# A nanobody against a staphylococcal family X DNA polymerase

The target is a family X DNA polymerase from Staphylococcus, possibly just one domain of it. The site is a largely helical surface with a short loop, rich in glutamate and glutamine.

Target sequence: MTKKDVIKLLEQIATYMELKGENTFKISAYRKAAQSLELDERPLDEISDVTELKGIGKGVAEVINDYRETGESQYLQQLQEEVPEGLIPLLKIQGLGSKKIAKLYKELNIVDKASLQVACENGKVSELSGFAKKRNKTY

Starting nanobody: DVQLQESGGGLVQAGGSLRLSCAASGSISSAKSMGWWRQAPGKEREFVARITRRGRINLADSVKGRFTISIDSAENTLALQMNRLKPEDTAVYYCFAKQGSTYWGQGTQVTVSS

Predicted complex (target, then binder):
């Protein structure tokens, strides 16, 4: 288990939280924790209590410690149960950020690129606030 | 690839017990994890219990010591034993199986009267 593994976990959690439409303060806490670990020069095994680092509170520390102790994250598993994995590749589409993807999921049940393409072809995406009509066929 | 069907919901008095079952079609043994989420009226869905392929069990804090999750491989079913039920446990309970994608059942109503 390396520090890079923990940083990857925290960033992955933040991404799933964004796609879920989670509270921005909670998302920021995970991103700040990843930054604090990256800036600290010590290897992971020299950091016994991650709450010593600026920006890492008890909630995020519990997630880090669960991962360090078990090699898995219950919180990430929980997020992955809630958020379809097919939404992750949509983040690569230009003009389609996590907030827009979360809206597509909640309002149109878009769960992957295929369902997005169908919704665009049927004109359903242009009916949502925040989406331009020409995007119905460009995704 | 997996169809899930819950059963065993119903009305029970506080302090009572219910056993929920989730029958799976297809590849229950190939799922990475299975479990239960619930949704009370006017609230967001919340995690209840998970069991992994290796038998690791995770329970929500609110149900620890009261709920038990298990798999019956011979019957191809997932079970949730719910003891010492409280009115706060009133919800629709959804079974899930995760196999890359997450598959959900239709839900079963559990109502706990005071």

Structures and binding outcomes here are computed, not measured, with each verdict resting on a predicted interface. Numbering is sequential along each chain, not an antibody scheme. Each step mutates the baseline, the best binder so far, and is compared with it.

## CDR2 and the CDR3 loop

Step 1 pairs N58G with T102P. Binder N58, in CDR2, hydrogen-bonds to target Q74 and rests against it, while T102, in CDR3, grazes target Q80 and E81. Introducing the pair lowers predicted affinity, and no reliable pose emerges. Losing the amide or kinking CDR3 with proline could be responsible.

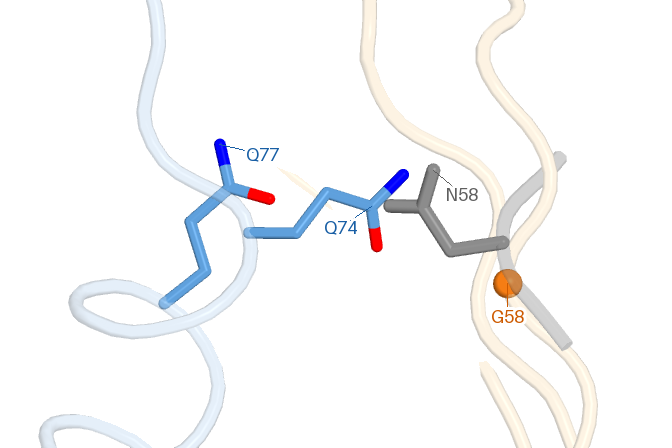
N58G near target Q74 and Q77, with the old side chain gray, the new one orange and target residues blue. In every panel, a dashed line is a polar contact in that particular model; the text counts only contacts that most of the models share.

Step 2 combines R56Q and G100N. Binder R56, in CDR2, forms salt bridges with target D66 and E72 and hydrogen-bonds to T70; G100, in CDR3, skims target E85. The variant is predicted to bind about equally well, so the baseline stays. Q56 only brushes target T70 and E72, and N100 brushes E85 and G86. New contacts may compensate, including a salt bridge from binder K32 to target E85.

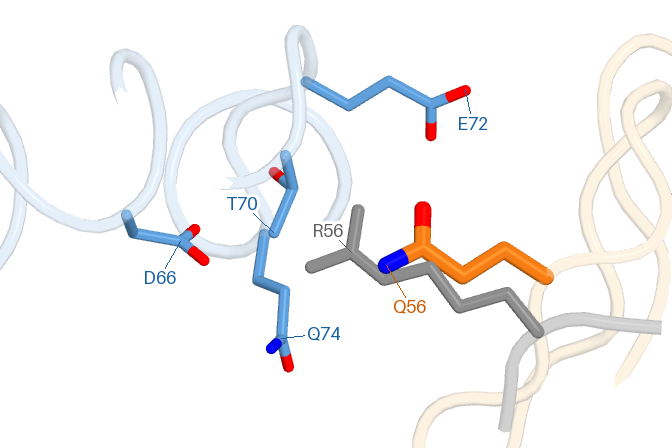
R56Q with target D66, T70, E72 and Q74.

Step 3 tries R56K and T102S, changing the arginine that bridges target D66 and E72 and the threonine near target Q80 and E81. Computed binding is judged worse, and the pose becomes uncertain. Lysine keeps the charge that glutamine gave up, so charge alone cannot explain this.

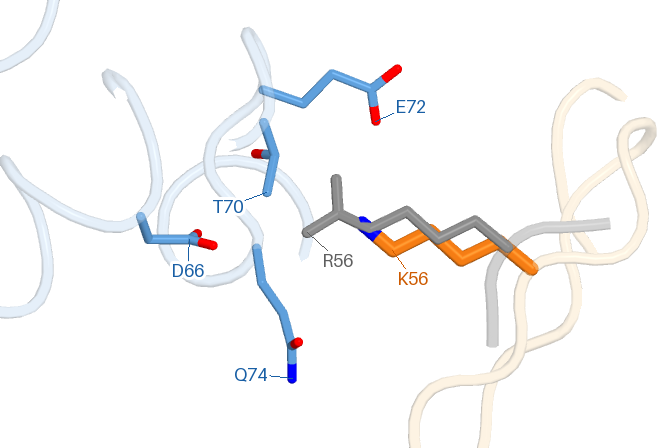
R56K with target D66, T70, E72 and Q74.

Step 4 makes N58L and S101E. Binder N58 bonds to target Q74, and S101, in CDR3, lightly touches target E85. The outcome is a large predicted loss of binding, with no dependable pose. Leucine cannot replace the amide's hydrogen bond, and glutamate may be repelled by target E85.

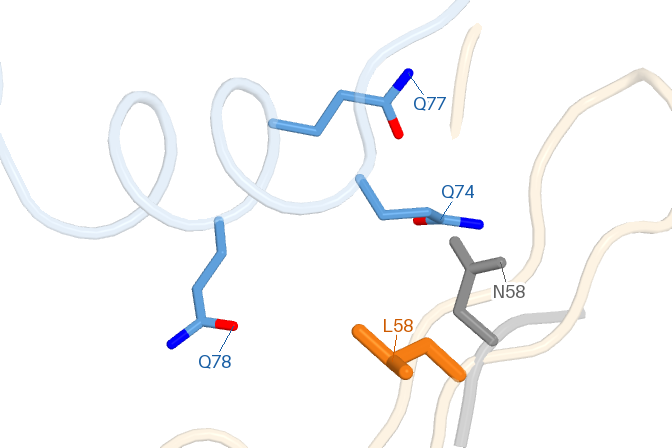
N58L with target Q74, Q77 and Q78.

Step 5 brings G100L and T102S, at binder positions that skim target E85 and target Q80 and E81, respectively. Predicted affinity holds steady, and the baseline is unchanged. Both new residues make the same faint contacts as the old, which suggests tolerant positions at the rim.

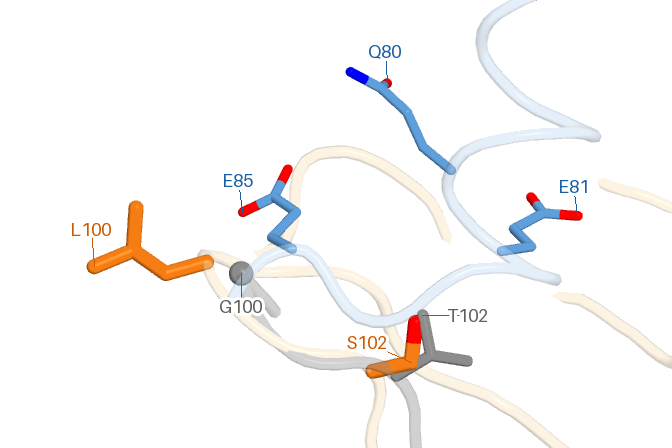
T102S and G100L with target Q80, E81 and E85.

## The face opposite target Q77 and E81

Step 6 joins R50G to N58D. Binder R50, in CDR2, lies against target Q77 and forms a salt bridge with E81, while N58 bonds to target Q74. Introducing these mutations sharply lowers predicted affinity and leaves the pose unresolved. Removing a positive charge and adding a negative one probably suits this acidic surface poorly.

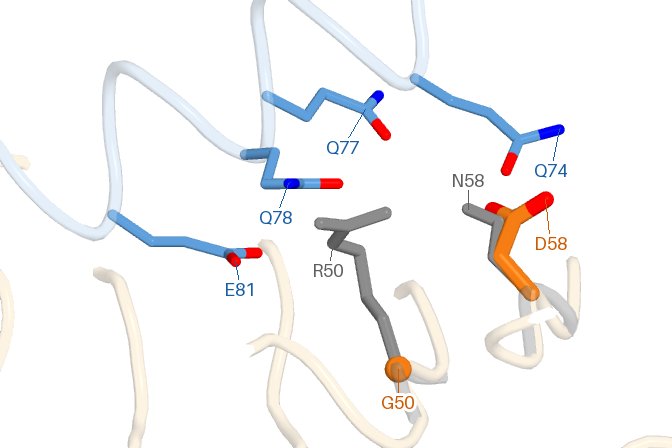
R50G and N58D, laid onto the earlier pose, with target Q74, Q77, Q78 and E81.

Step 7 tests R50L with S101N, replacing the salt-bridge partner of target E81 and the serine near target E85. Versus the baseline, the variant is predicted to bind far worse, and it cannot be placed with confidence. Leucine offers bulk but nothing to pair with a carboxylate, a plausible cause.

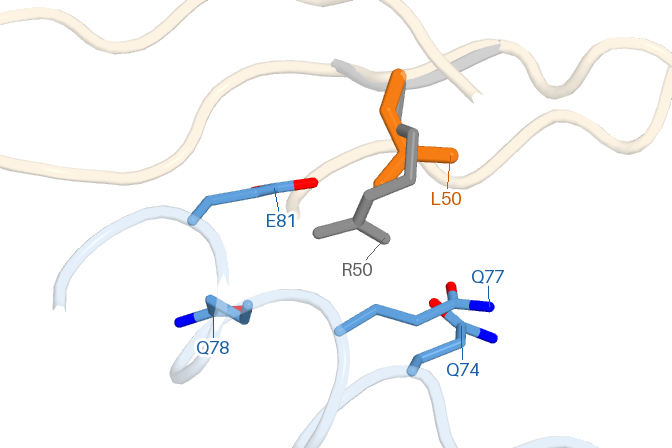
R50L, laid onto the earlier pose, with target Q74, Q77, Q78 and E81.

Step 8 uses R50P and G100V, at the binder's contact with target Q77 and E81 and its glancing approach to E85. Modelled binding is judged far worse, with no settled pose. Position 100 has already accepted asparagine and leucine, so suspicion falls on proline, which lacks the charge and may distort the strand.

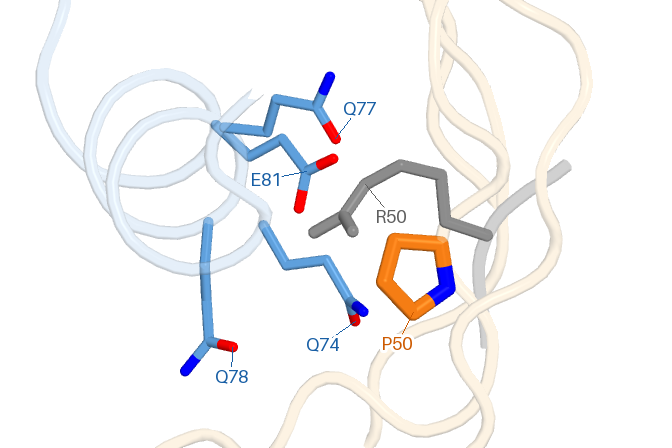
R50P, laid onto the earlier pose, with target Q74, Q77, Q78 and E81.

Step 9 pairs R50D with G100R, changing the arginine at target E81 and the glycine near target E85. The outcome is a large predicted loss, again without a trustworthy pose. Aspartate would face a like charge, and an arginine at the rim apparently cannot make up for that.

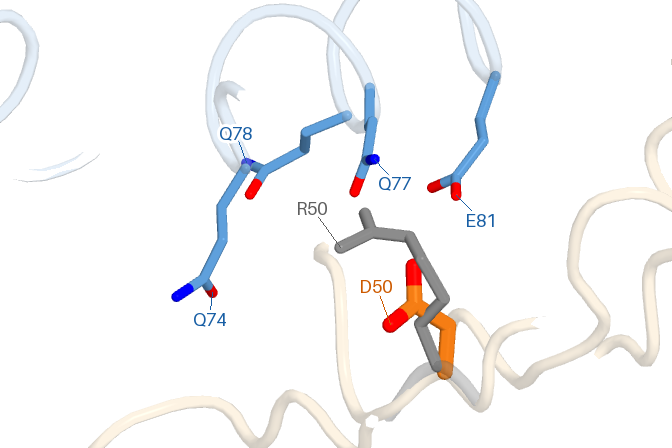
R50D, laid onto the earlier pose, with target Q74, Q77, Q78 and E81.

Step 10 combines R50T and F96R. Both old residues meet target E81, R50 through its charge and F96, in CDR3, through its ring. Predicted affinity goes down steeply, and the pose is uncertain. An arginine at binder position 96 seems no substitute for the original arrangement.

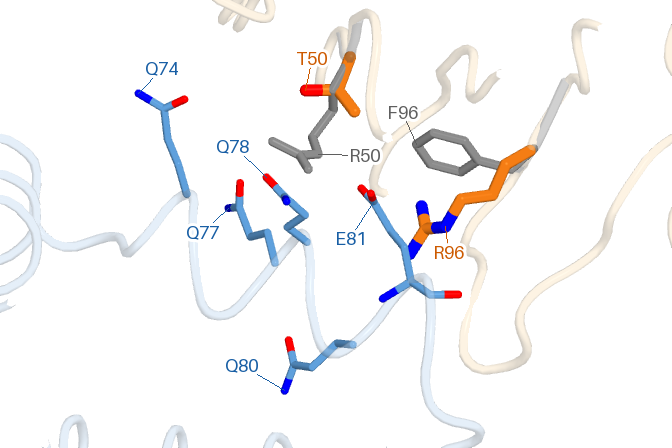
R50T and F96R, laid onto the earlier pose, with target Q74, Q77, Q78, Q80 and E81.

Step 11 applies R50M and F96Y to the same two neighbors of target E81. Introducing them greatly lowers predicted affinity, and no convincing pose appears. Methionine keeps much of arginine's length and tyrosine keeps the ring, so the missing salt bridge is the likeliest common thread, although R50 is never mutated alone.

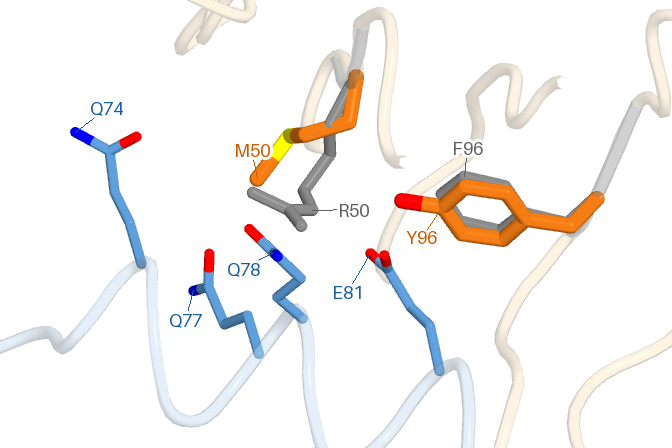
R50M and F96Y, laid onto the earlier pose, with target Q74, Q77, Q78 and E81.

## The CDR loops around the rim

Step 12 makes R54K and G100L. Binder R54, in CDR2, has no consistent target contact, and G100 skims target E85. The variant is predicted to bind better and becomes the baseline. K54 just reaches target E72, and L100 still only brushes E85. These faint contacts do not explain the gain. G100L made no difference alongside T102S, which hints at R54K without isolating it.

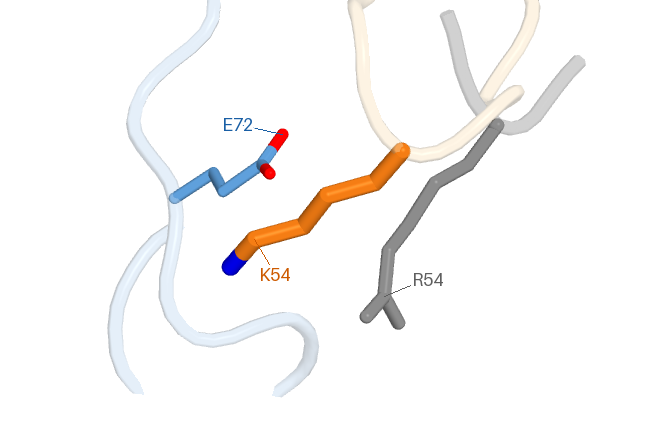
R54K with target E72.

Step 13 tries K98T and S101L in CDR3. In this baseline, binder K98 forms a salt bridge with target E85, leans on Q80 and hydrogen-bonds to its backbone; S101 has no persistent contact. Computed binding is judged far better, and both mutations carry forward.

T98 stays against target Q80 but gives up both polar links, while L101 settles onto target I88. Binder R45 now hydrogen-bonds to the backbone of target E81, binder T52 bonds to target E72, and binder W37 loses contact with target Q78. The leucine–isoleucine pairing probably buries nonpolar surface, and the shorter threonine may let the binder reseat, but their shares cannot be separated.

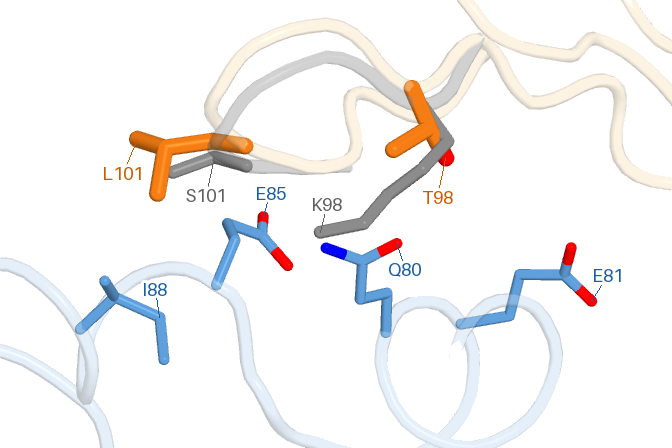
K98T and S101L with target Q80, E81, E85 and I88, the old binder laid onto the new pose.

Step 14 brings S33A and T52F. Binder S33, in CDR1, grazes target E81, and T52, in CDR2, touches and hydrogen-bonds to target E72. The outcome is a predicted gain in binding, and this variant becomes the baseline.

A33 sits against target Q77, and F52 spreads across target E72, Q74 and Q77. Binder K32 and T98 gain hydrogen bonds to target Q80 and Q77, respectively, and binder R56 picks up a salt bridge with target E72. Glutamate and glutamine have nonpolar stems, and covering them with a ring and a methyl group may outweigh the lost hydrogen bond.

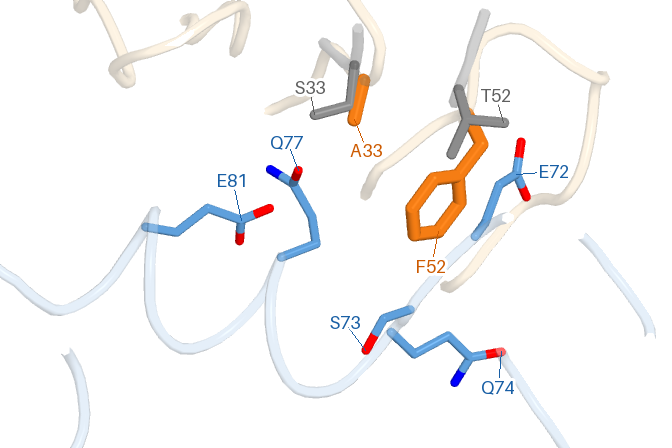
T52F and S33A with target E72, S73, Q74, Q77 and E81.

## Contacts with the target loop and neighboring helices

Step 15 pairs A33G with R56W. Binder A33 touches target Q77, while R56 now bridges target D66 and E72 and hydrogen-bonds to T70 and Q74. Predicted affinity drops steeply, with no reliable pose. Tryptophan may be too bulky for this polar niche, and glycine removes the methyl contact.

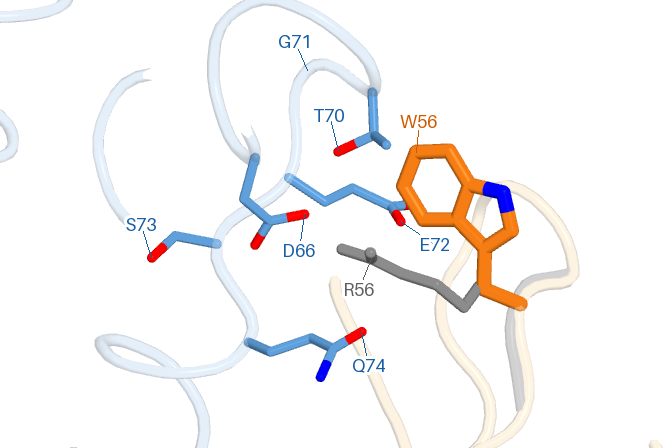
R56W, laid onto the earlier pose, with target D66, T70, G71, E72, S73 and Q74.

Step 16 combines R56V and F96D, changing that same arginine and the ring against target E81. Introducing them sharply lowers predicted affinity and leaves the pose unresolved. Valine cannot make the polar links, and aspartate would put a negative charge beside target E81. Either could account for the loss.

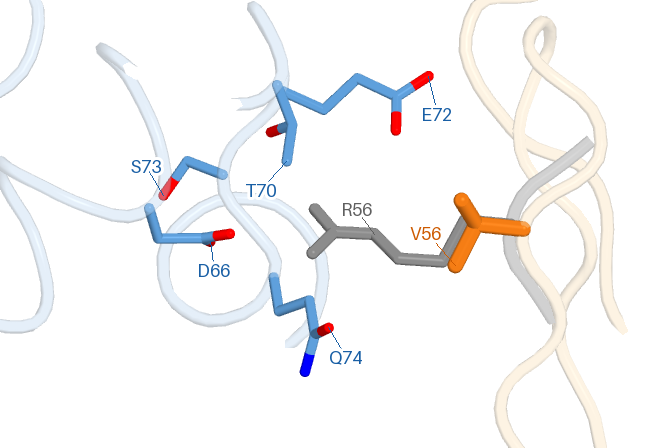
R56V, laid onto the earlier pose, with target D66, T70, E72, S73 and Q74.

## What this target wants

The best design is the one from step 14, carrying S33A, T52F, R54K, K98T, G100L and S101L. It has a confidently modelled interface and is predicted to bind far better than the start.

Final nanobody: DVQLQESGGGLVQAGGSLRLSCAASGSISSAKAMGWWRQAPGKEREFVARIFRKGRINLADSVKGRFTISIDSAENTLALQMNRLKPEDTAVYYCFATQLLTYWGQGTQVTVSS

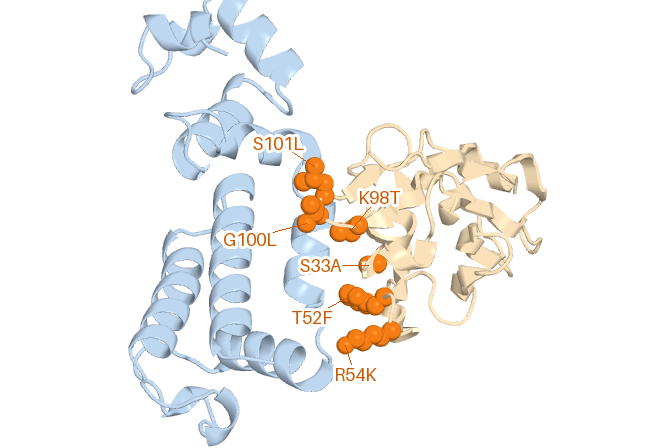
The whole final complex, target pale blue and binder pale orange, with side chains that differ from the start as orange spheres.

The predictions favor arginine at binder position 50, paired with target E81, with the binder's aromatic W37, F96 and W104 around that glutamate. They also favor arginine at 56, facing target D66 and E72, although glutamine is tolerated there in the starting design alongside G100N. Binder K54 adds hydrogen bonds to target T70 and E72.

Around these polar anchors, the models prefer close nonpolar contact: binder F52 across target E72, Q74 and Q77, a small A33 against Q77, and L101 on target I88. A short threonine suits binder position 98, where the salt bridge to target E85 appears dispensable, and position 100 accepts several side chains.

With the caveat that every mutation comes in a pair, the predictions argue against replacing binder R50 or N58, putting hydrophobic residues at 56, or adding acidic side chains opposite this already acidic surface.